# Reshaping a minibinder for a DUF2268 protein

Our target is a DUF2268 domain-containing protein from Pseudomonadota.

Here is the target sequence: MRALILIASPVALLQAQAAERIVSARHIVVQTDDVTRFFKVLDANQGRPSADDLQHGYLDAGTDALRSFTDRRIGSMERLARAIQDKPALFAKARTCATALPSIRTRVAAAVDRLGALLPSARFPPVTVLVGRGNSGGVTTEAGVVIGLEALCNADWMQTDIGDRFVHLIAHEYVHVQQPGARVDIEQPTLLYQTLLEGGAEYVAERISGQPANAHLQRWTQGRECALERAFLQDSMGTDLSRWLYNGPGDDARRGDLGYWIGYRIAHAYVARAADTRSGVAELLDVQPGNAAALLEASGWQPACGAGGSTQTRMP

And here is the minibinder we start from: MKKRKFKLRRVSDSNPDNDRILTEEEALKVLQDSDLWGGSYEETERGLYAYFDYEGSLMRLRSIPEE

Predicted structure:
Amino acid sequence: MRALILIASPVALLQAQAAERIVSARHIVVQTDDVTRFFKVLDANQGRPSADDLQHGYLDAGTDALRSFTDRRIGSMERLARAIQDKPALFAKARTCATALPSIRTRVAAAVDRLGALLPSARFPPVTVLVGRGNSGGVTTEAGVVIGLEALCNADWMQTDIGDRFVHLIAHEYVHVQQPGARVDIEQPTLLYQTLLEGGAEYVAERISGQPANAHLQRWTQGRECALERAFLQDSMGTDLSRWLYNGPGDDARRGDLGYWIGYRIAHAYVARAADTRSGVAELLDVQPGNAAALLEASGWQPACGAGGSTQTRMP
Amino acid sequence: MKKRKFKLRRVSDSNPDNDRILTEEEALKVLQDSDLWGGSYEETERGLYAYFDYEGSLMRLRSIPEE
């Protein structure tokens, strides 16, 4: 690439102003005030707030993200009040876990800075941490990324260290913000497309957070890679996701969400072959239903079958 | 606001005859009662859509476009 020296033109001035605005936009807000409001309401009401206590002290006083999340996930302050009464251990654990939020905020800011360096077109909506009724740990919404403190604190199948867990999930959701396809309603996505969407997010999230993607799957898949990845290829151009994605935790015979693990491996291979990491990441995150097969081919990824162990299914 | 209709689909099921048509009230209740680990939802110019866990499966909910 030849370096261009832009001398004092209107275009150069506009480019400089855009660069300054991009840098300023990387100073995101991690909003945690809703957590403080929630526990203030609990403390004022002996740990047993009424729906009205929560309505006035939590929801009405809260962020727009909390109001939207209530409409879509909590349902009502009556339901939240009931969850507090029915699941006291969940909220006690959340209170202890909340002490990690200052460190999490710092680490998220660092990850967002690394995202901006890796992906110059990145957007930086706010991250809001709030308290729900136990049914949603992380989500991308019209208000930005929203994290359910109590649900994520209780997600012990994820990273043992609370800070690592929060930073990883926030990074994953924040990468979805960067993916046009994550917000597009596709009638029947192929398994390959959806796997690249999720695996791309896991790969980039690891790059910006430093947290290992899919560690529990990496352990379970040892010795099973060839068989799993060959089975994935057989399914990949179909529209049945149920064996690979969004299928719960699984068990000792077969873990759930193996598509995240496979998608990560394809994403890693794709970026490793890119001549320029930033363009490779941008292309990976811009995966489309129509180019998913081309991305797979360009990655050079093939099932890990020992380069010649099978006389059967080999990638052409 | 307007009384939209919604389509609820089990993502693993490619048969459109198994789609459920919901009122807006029913759709919001499904979304509220679901788990949404790493899923998303968004209001777009074509309406609302969301992916979430419900009844043991990944489900997709989206508004039906008005004509």

Every structure and every effect on binding I describe is computed, not measured.

## 1. G to D at position 38

We begin in a binder loop, with G to D at position 38. The glycine's backbone hydrogen bonds to that of target G138.

What this substitution does to predicted binding is reduce it. The variant cannot be placed reliably on the target, so we have no new contacts to inspect. Perhaps such a close backbone approach leaves little room for a charged side chain. The starting design remains our parent sequence, the one we build on.

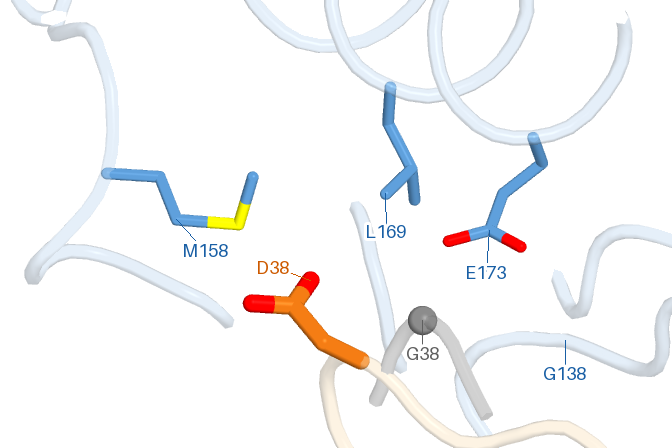
G to D at position 38, with the old residue in gray, the new one in orange, and target G138, M158, L169 and E173 in blue. Each close-up shows one of several predicted models, with close polar atoms joined by dashes; the text counts only contacts that most of the models share.

## 2. D to Q at position 33, D to W at position 35

Next come D to Q at position 33 and D to W at position 35. The binder's helical D33 forms a salt bridge with target R79, while loop residue D35 only grazes target R73 and N135.

If we make these substitutions, binding is likely to be poorer. Again, no dependable arrangement emerges. Removing acids near target arginines could be the cost, but we cannot tell which substitution matters.

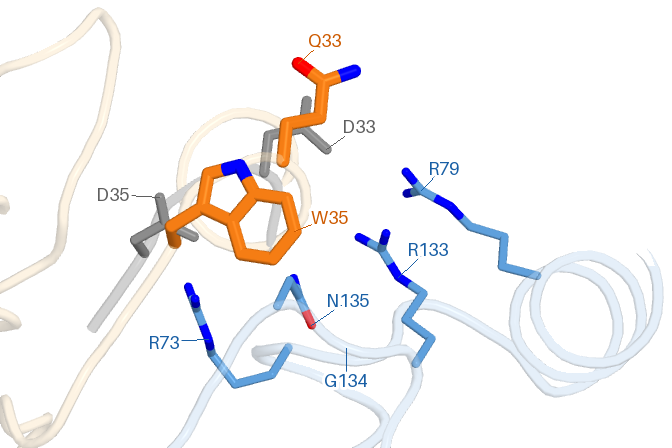
D to Q at position 33 and D to W at position 35, with target R73, R79 and N135.

## 3. W to M at position 37

Now take W to M at position 37. This loop tryptophan lies against target G137, A151, L152, A155 and W157.

The variant is predicted to bind the target far better, and it becomes the parent sequence. Methionine keeps target G137, A151 and W157, gives up L152 and A155, and adds S136. Elsewhere, binder R9 gains a hydrogen bond to target Q188. My reading is that a slimmer, flexible hydrophobic side chain settles into this patch more easily than a rigid double ring.

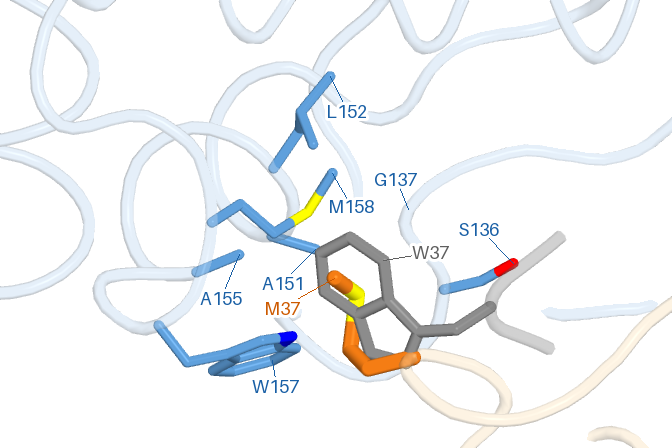
W to M at position 37, among target S136, G137, A151, L152, A155 and W157.

## 4. Y to N at position 41, Y to Q at position 49

Here we change the binder by Y to N at position 41 and Y to Q at position 49, both in strands. The first tyrosine touches target V139 and pairs backbones with target T140. The second rests on target R183 and V184, hydrogen bonding to R183.

What follows for predicted binding is impairment. The asparagine preserves the contacts at position 41, but the glutamine keeps only target V184. Losing target R183 may be responsible, although both substitutions remove aromatic surface.

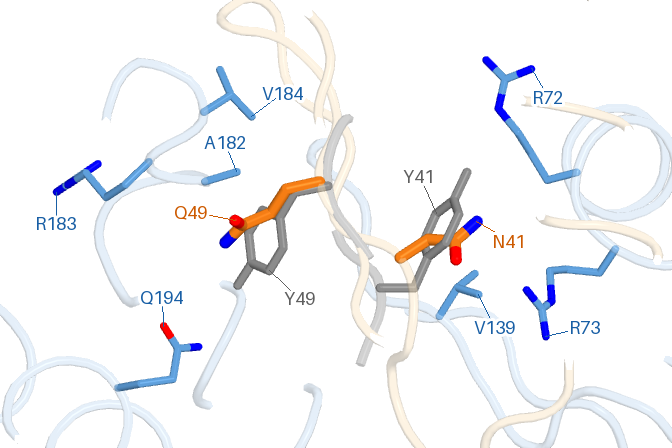
Y to N at position 41 and Y to Q at position 49, with target V139, R183 and V184.

## 5. E to Y at position 42, R to K at position 60

Staying in the strands, consider E to Y at position 42 with R to K at position 60. The glutamate forms a salt bridge with target R183. The arginine hydrogen bonds to the target backbone at I186 and E187 and touches target P189.

This binder is expected to outbind the parent sequence, so we carry both substitutions forward. The tyrosine spreads across target T140, G181, R183 and V184, while the lysine keeps the backbone hydrogen bonds and leaves target P189. Broad ring packing plausibly outweighs the lost salt bridge, though either substitution could contribute.

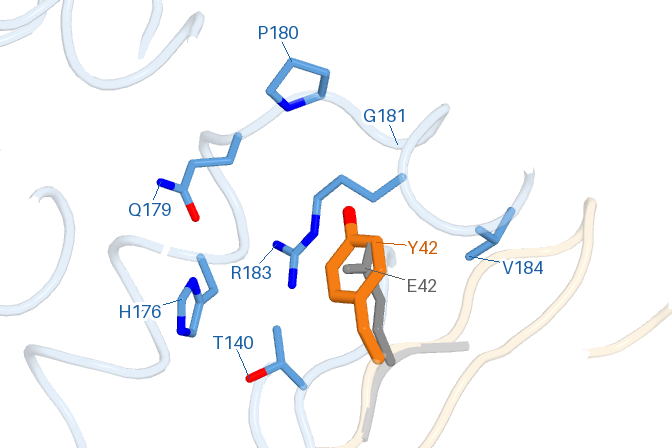
E to Y at position 42, with target T140, G181, R183 and V184.

## 6. V to K at position 11

What about V to K at position 11? This loop valine sits against target D240 and L241.

By prediction, the substitution leaves the binder holding the target far less tightly. The binder shifts, the lysine lands on target Y246, and binder S40 loses its contact there. You might hope for a salt bridge to target D240, but none appears. A compact nonpolar group seems to suit the spot beside target L241.

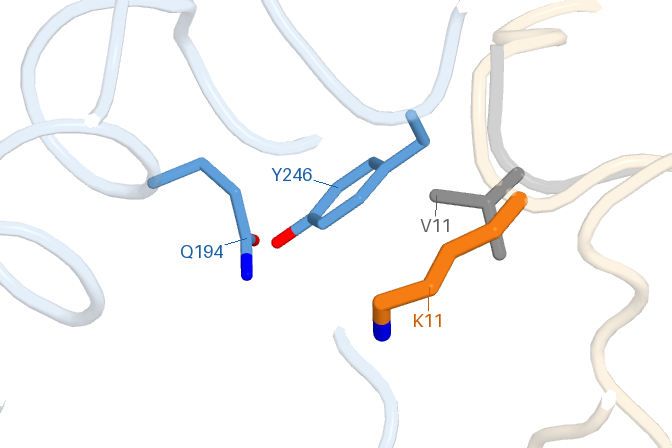
V to K at position 11, with target Q194 and Y246 and the old binder overlaid on the new pose.

## 7. T to S at position 44

Our next variant has T to S at position 44, where the threonine in the binder's third strand touches target E142 and G181.

What this does to computed binding is essentially nothing. Serine keeps target E142 and lets go of G181, suggesting that the threonine's methyl group adds little. We stay with the parent sequence.

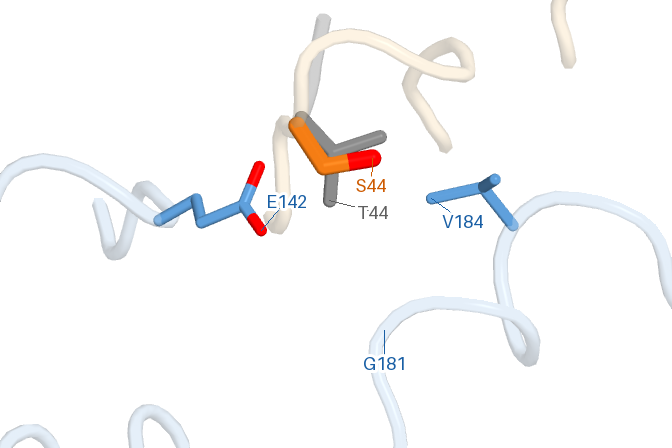
T to S at position 44, near target E142, G181 and V184.

## 8. G to S at position 39, S to A at position 40

Where that strand begins, we have G to S at position 39 and S to A at position 40. The glycine just brushes target Y246, and the original serine rests against it.

With these substitutions, binding is expected to be poorer. The contacts with target Y246 persist, so they explain little. Binder M37 loses target S136, however, and binder Y42 loses target R183. Possibly the pair disturbs how the loop leads into the strand.

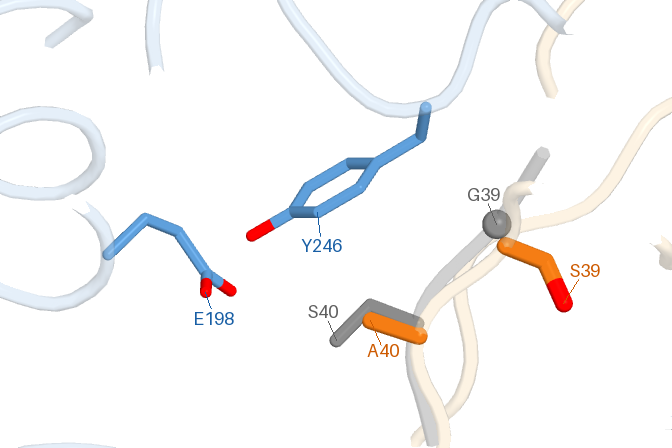
G to S at position 39 and S to A at position 40, with target E198 and Y246.

## 9. R to W at position 62

Let us move to the binder's fifth strand, for R to W at position 62. The arginine lies against target E187 and forms a salt bridge with it.

This variant, as modelled, binds the target worse. Tryptophan still touches target E187 but cannot pair with its charge. That suggests the positive charge is useful here and bulk does not replace it.

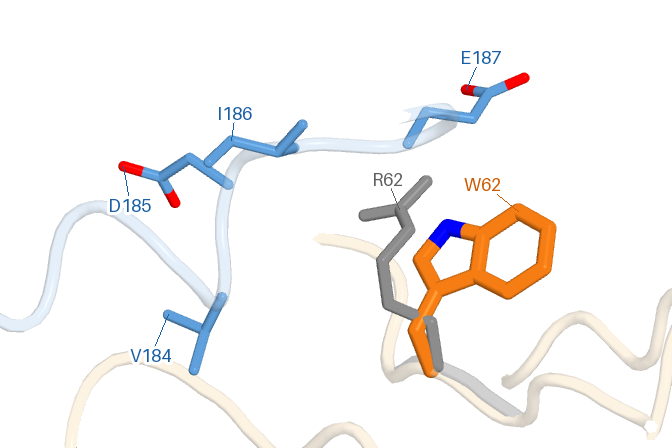
R to W at position 62, beside target V184, D185, I186 and E187.

## 10. E to M at position 43

Now the binder is changed by E to M at position 43. This strand glutamate makes a salt bridge to target R72, while its backbone pairs with target T140 and E142.

The predicted consequence is severe impairment. Methionine preserves the backbone pairing and touches target T141, but the salt bridge goes, and binder Y42 loses target G181 and R183. Glutamate may supply both the charge and the geometry that seat this strand.

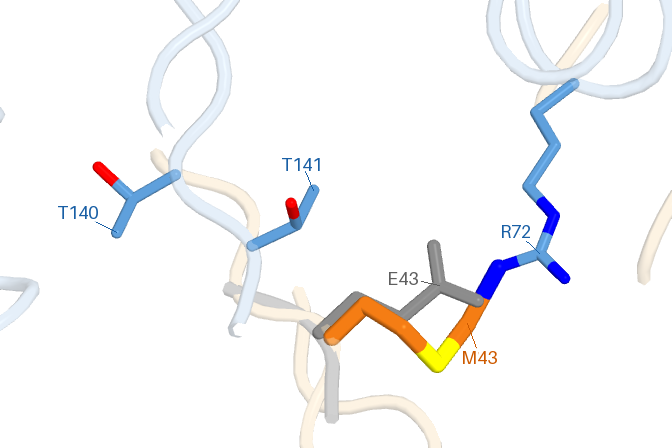
E to M at position 43, with target R72, T140 and T141.

## 11. Y to S at position 42

Next door, we try Y to S at position 42. Recall that this ring covers target T140, G181, R183 and V184.

The binder with serine is predicted to underperform the parent sequence. Serine merely skims target T140, and binder R46 loses its salt bridge to target D185. Because this substitution comes alone, it gives more direct support to the idea that the ring's packing is useful.

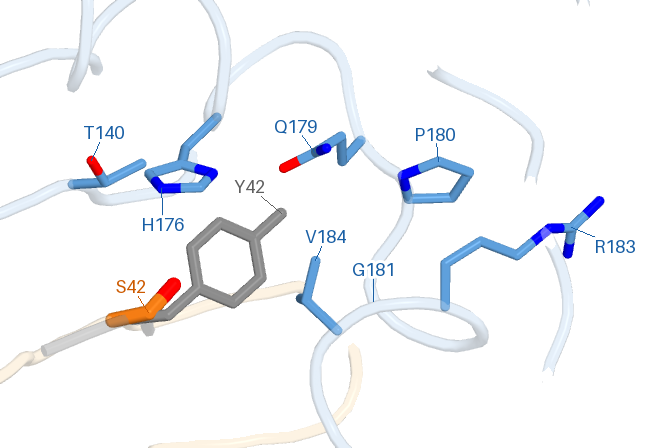
Y to S at position 42, with target T140, G181, R183 and V184.

## 12. M to G at position 37, Y to I at position 41

This variant combines M to G at position 37 with Y to I at position 41. The methionine nestles against target S136, G137, A151 and W157. The tyrosine touches target V139, pairs backbones with target T140 and, in this parent sequence, hydrogen bonds to target R72.

We expect the pair to leave the binder less tightly bound. Glycine gives up the packing and makes a backbone hydrogen bond to target G248. Isoleucine keeps target V139 and T140 and touches R73, but loses the bond to R72. Vacating the hydrophobic patch is a plausible cost, though we cannot separate the substitutions.

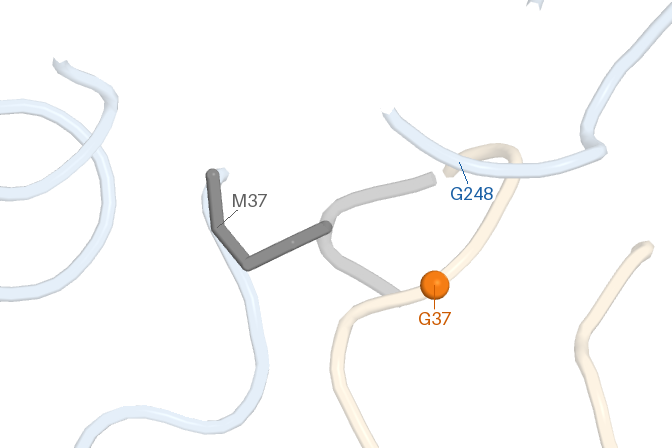
M to G at position 37, with target G248 and the old binder overlaid on the new pose.

## 13. L to I at position 58

Consider L to I at position 58. The leucine, in the binder's fifth strand, leans on target S242 and Y246.

What the substitution does to modelled binding is weaken it. Isoleucine keeps those neighbours and even adds target N247, so the local contacts offer no explanation. Farther away, binder Y42 loses target G181 and R183, hinting that the altered branching nudges other parts of the interface.

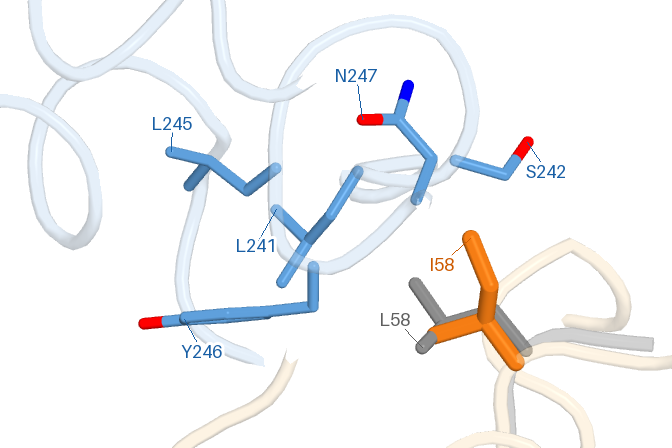
L to I at position 58, near target S242, Y246 and N247.

## 14. R to A at position 46, Y to Q at position 51

Now we pair R to A at position 46 with Y to Q at position 51. The loop arginine forms a salt bridge with target D185, and the strand tyrosine lies on target L241 and Y246.

If both are made, predicted binding is far poorer. Alanine finds no lasting contact, glutamine hardly reaches target Y246, and the binder shifts position. A charge pair and an aromatic contact disappear together, and either may have been steadying the complex.

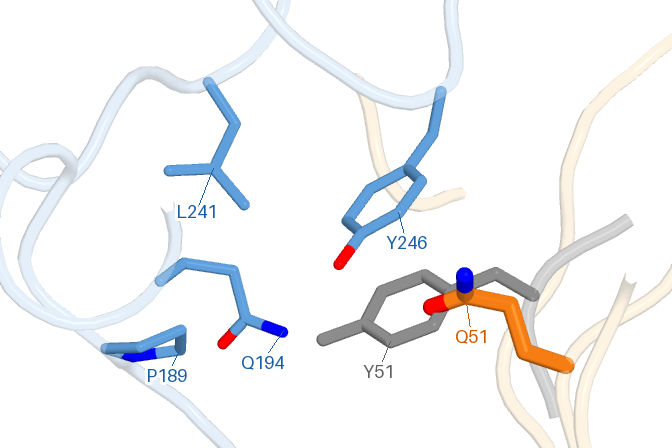
Y to Q at position 51, with target P189, Q194, L241 and Y246.

## 15. S to K at position 12, E to D at position 43

Here are S to K at position 12 and E to D at position 43. The loop serine has only glancing contact with target D240 and S242. The glutamate has its salt bridge to target R72 and backbone pairing with target T140 and E142.

The variant is computed to bind the target much worse. Yet both positions keep their contacts, including the salt bridge. Binder Y42, meanwhile, trades target G181, R183 and V184 for H176 and A182. The shorter acid might tug the strand out of place, but the lysine could also be responsible.

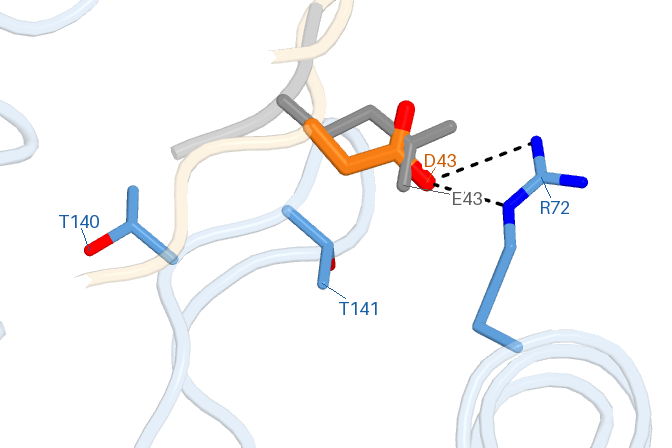
E to D at position 43, with target R72, T140 and T141.

## 16. Y to D at position 41, Y to F at position 51

Take Y to D at position 41 with Y to F at position 51. The first tyrosine hydrogen bonds to target R72, touches V139 and pairs backbones with T140. The second rests on target L241 and Y246.

What follows, in the prediction, is a large loss of binding. Aspartate gains a salt bridge to target R73 but drops the hydrogen bond to R72, and phenylalanine keeps only target Y246. The binder shifts, and its V11 leaves target D240 and L241. Apparently the new charge pair cannot offset that rearrangement, whichever substitution causes it.

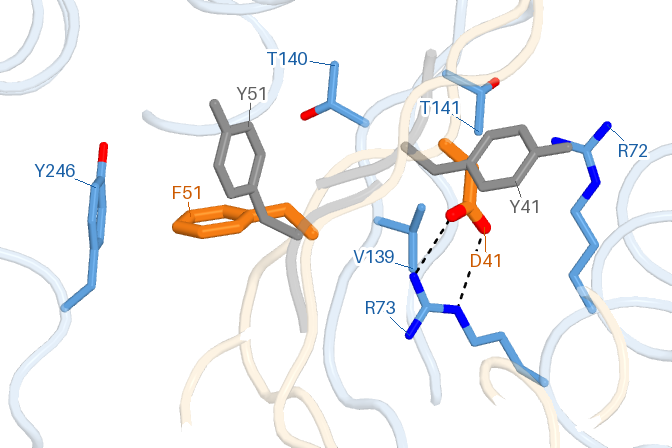
Y to D at position 41 and Y to F at position 51, with target R72, R73, V139 and Y246 and the old binder overlaid on the new pose.

## What this target asks of a binder

The best design carries W to M at position 37, E to Y at position 42 and R to K at position 60. It is predicted to bind far better than the starting design, with a confidently modelled interface.

Here is its sequence: MKKRKFKLRRVSDSNPDNDRILTEEEALKVLQDSDLMGGSYYETERGLYAYFDYEGSLMKLRSIPEE

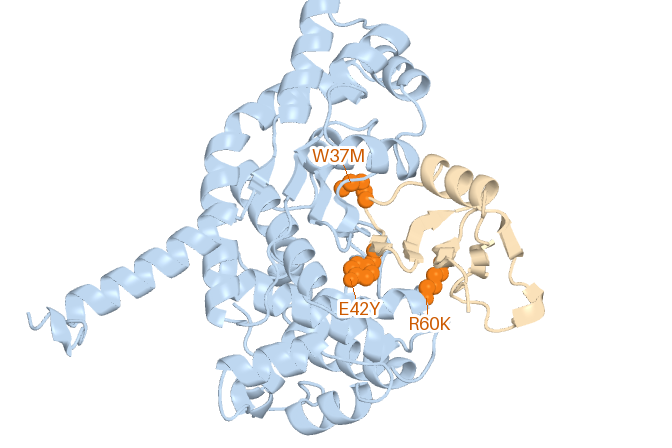
The whole final complex, with the target in pale blue, the binder in pale orange and the substituted side chains as orange spheres.

So what should you take home? The predictions favor a binder strand whose backbone pairs with target T140 and E142, with well-fitted side chains around it. The clearest preference is for flexible, hydrophobic methionine at position 37, against target A151 and W157. They also favor an aromatic ring at position 42, across target G181, R183 and V184, a compact nonpolar residue at 11, glycine at 38 and leucine at 58. The binder's tyrosines at 41, 49 and 51 look worth keeping, though that evidence comes from paired substitutions. Position 44 accepts threonine or serine.

For charge, the predictions favor glutamate at 43 facing target R72 and arginine at 62 facing target E187. Less certainly, they favor arginine at 46 facing target D185, and lysine at 60 reaching the target backbone.

They argue against removing those salt bridges, putting lysine at 11 or aspartate at 38, and trimming the rings to small polar groups. And be wary of judging a substitution by its own contacts, because several variants keep theirs and are still predicted to bind less well.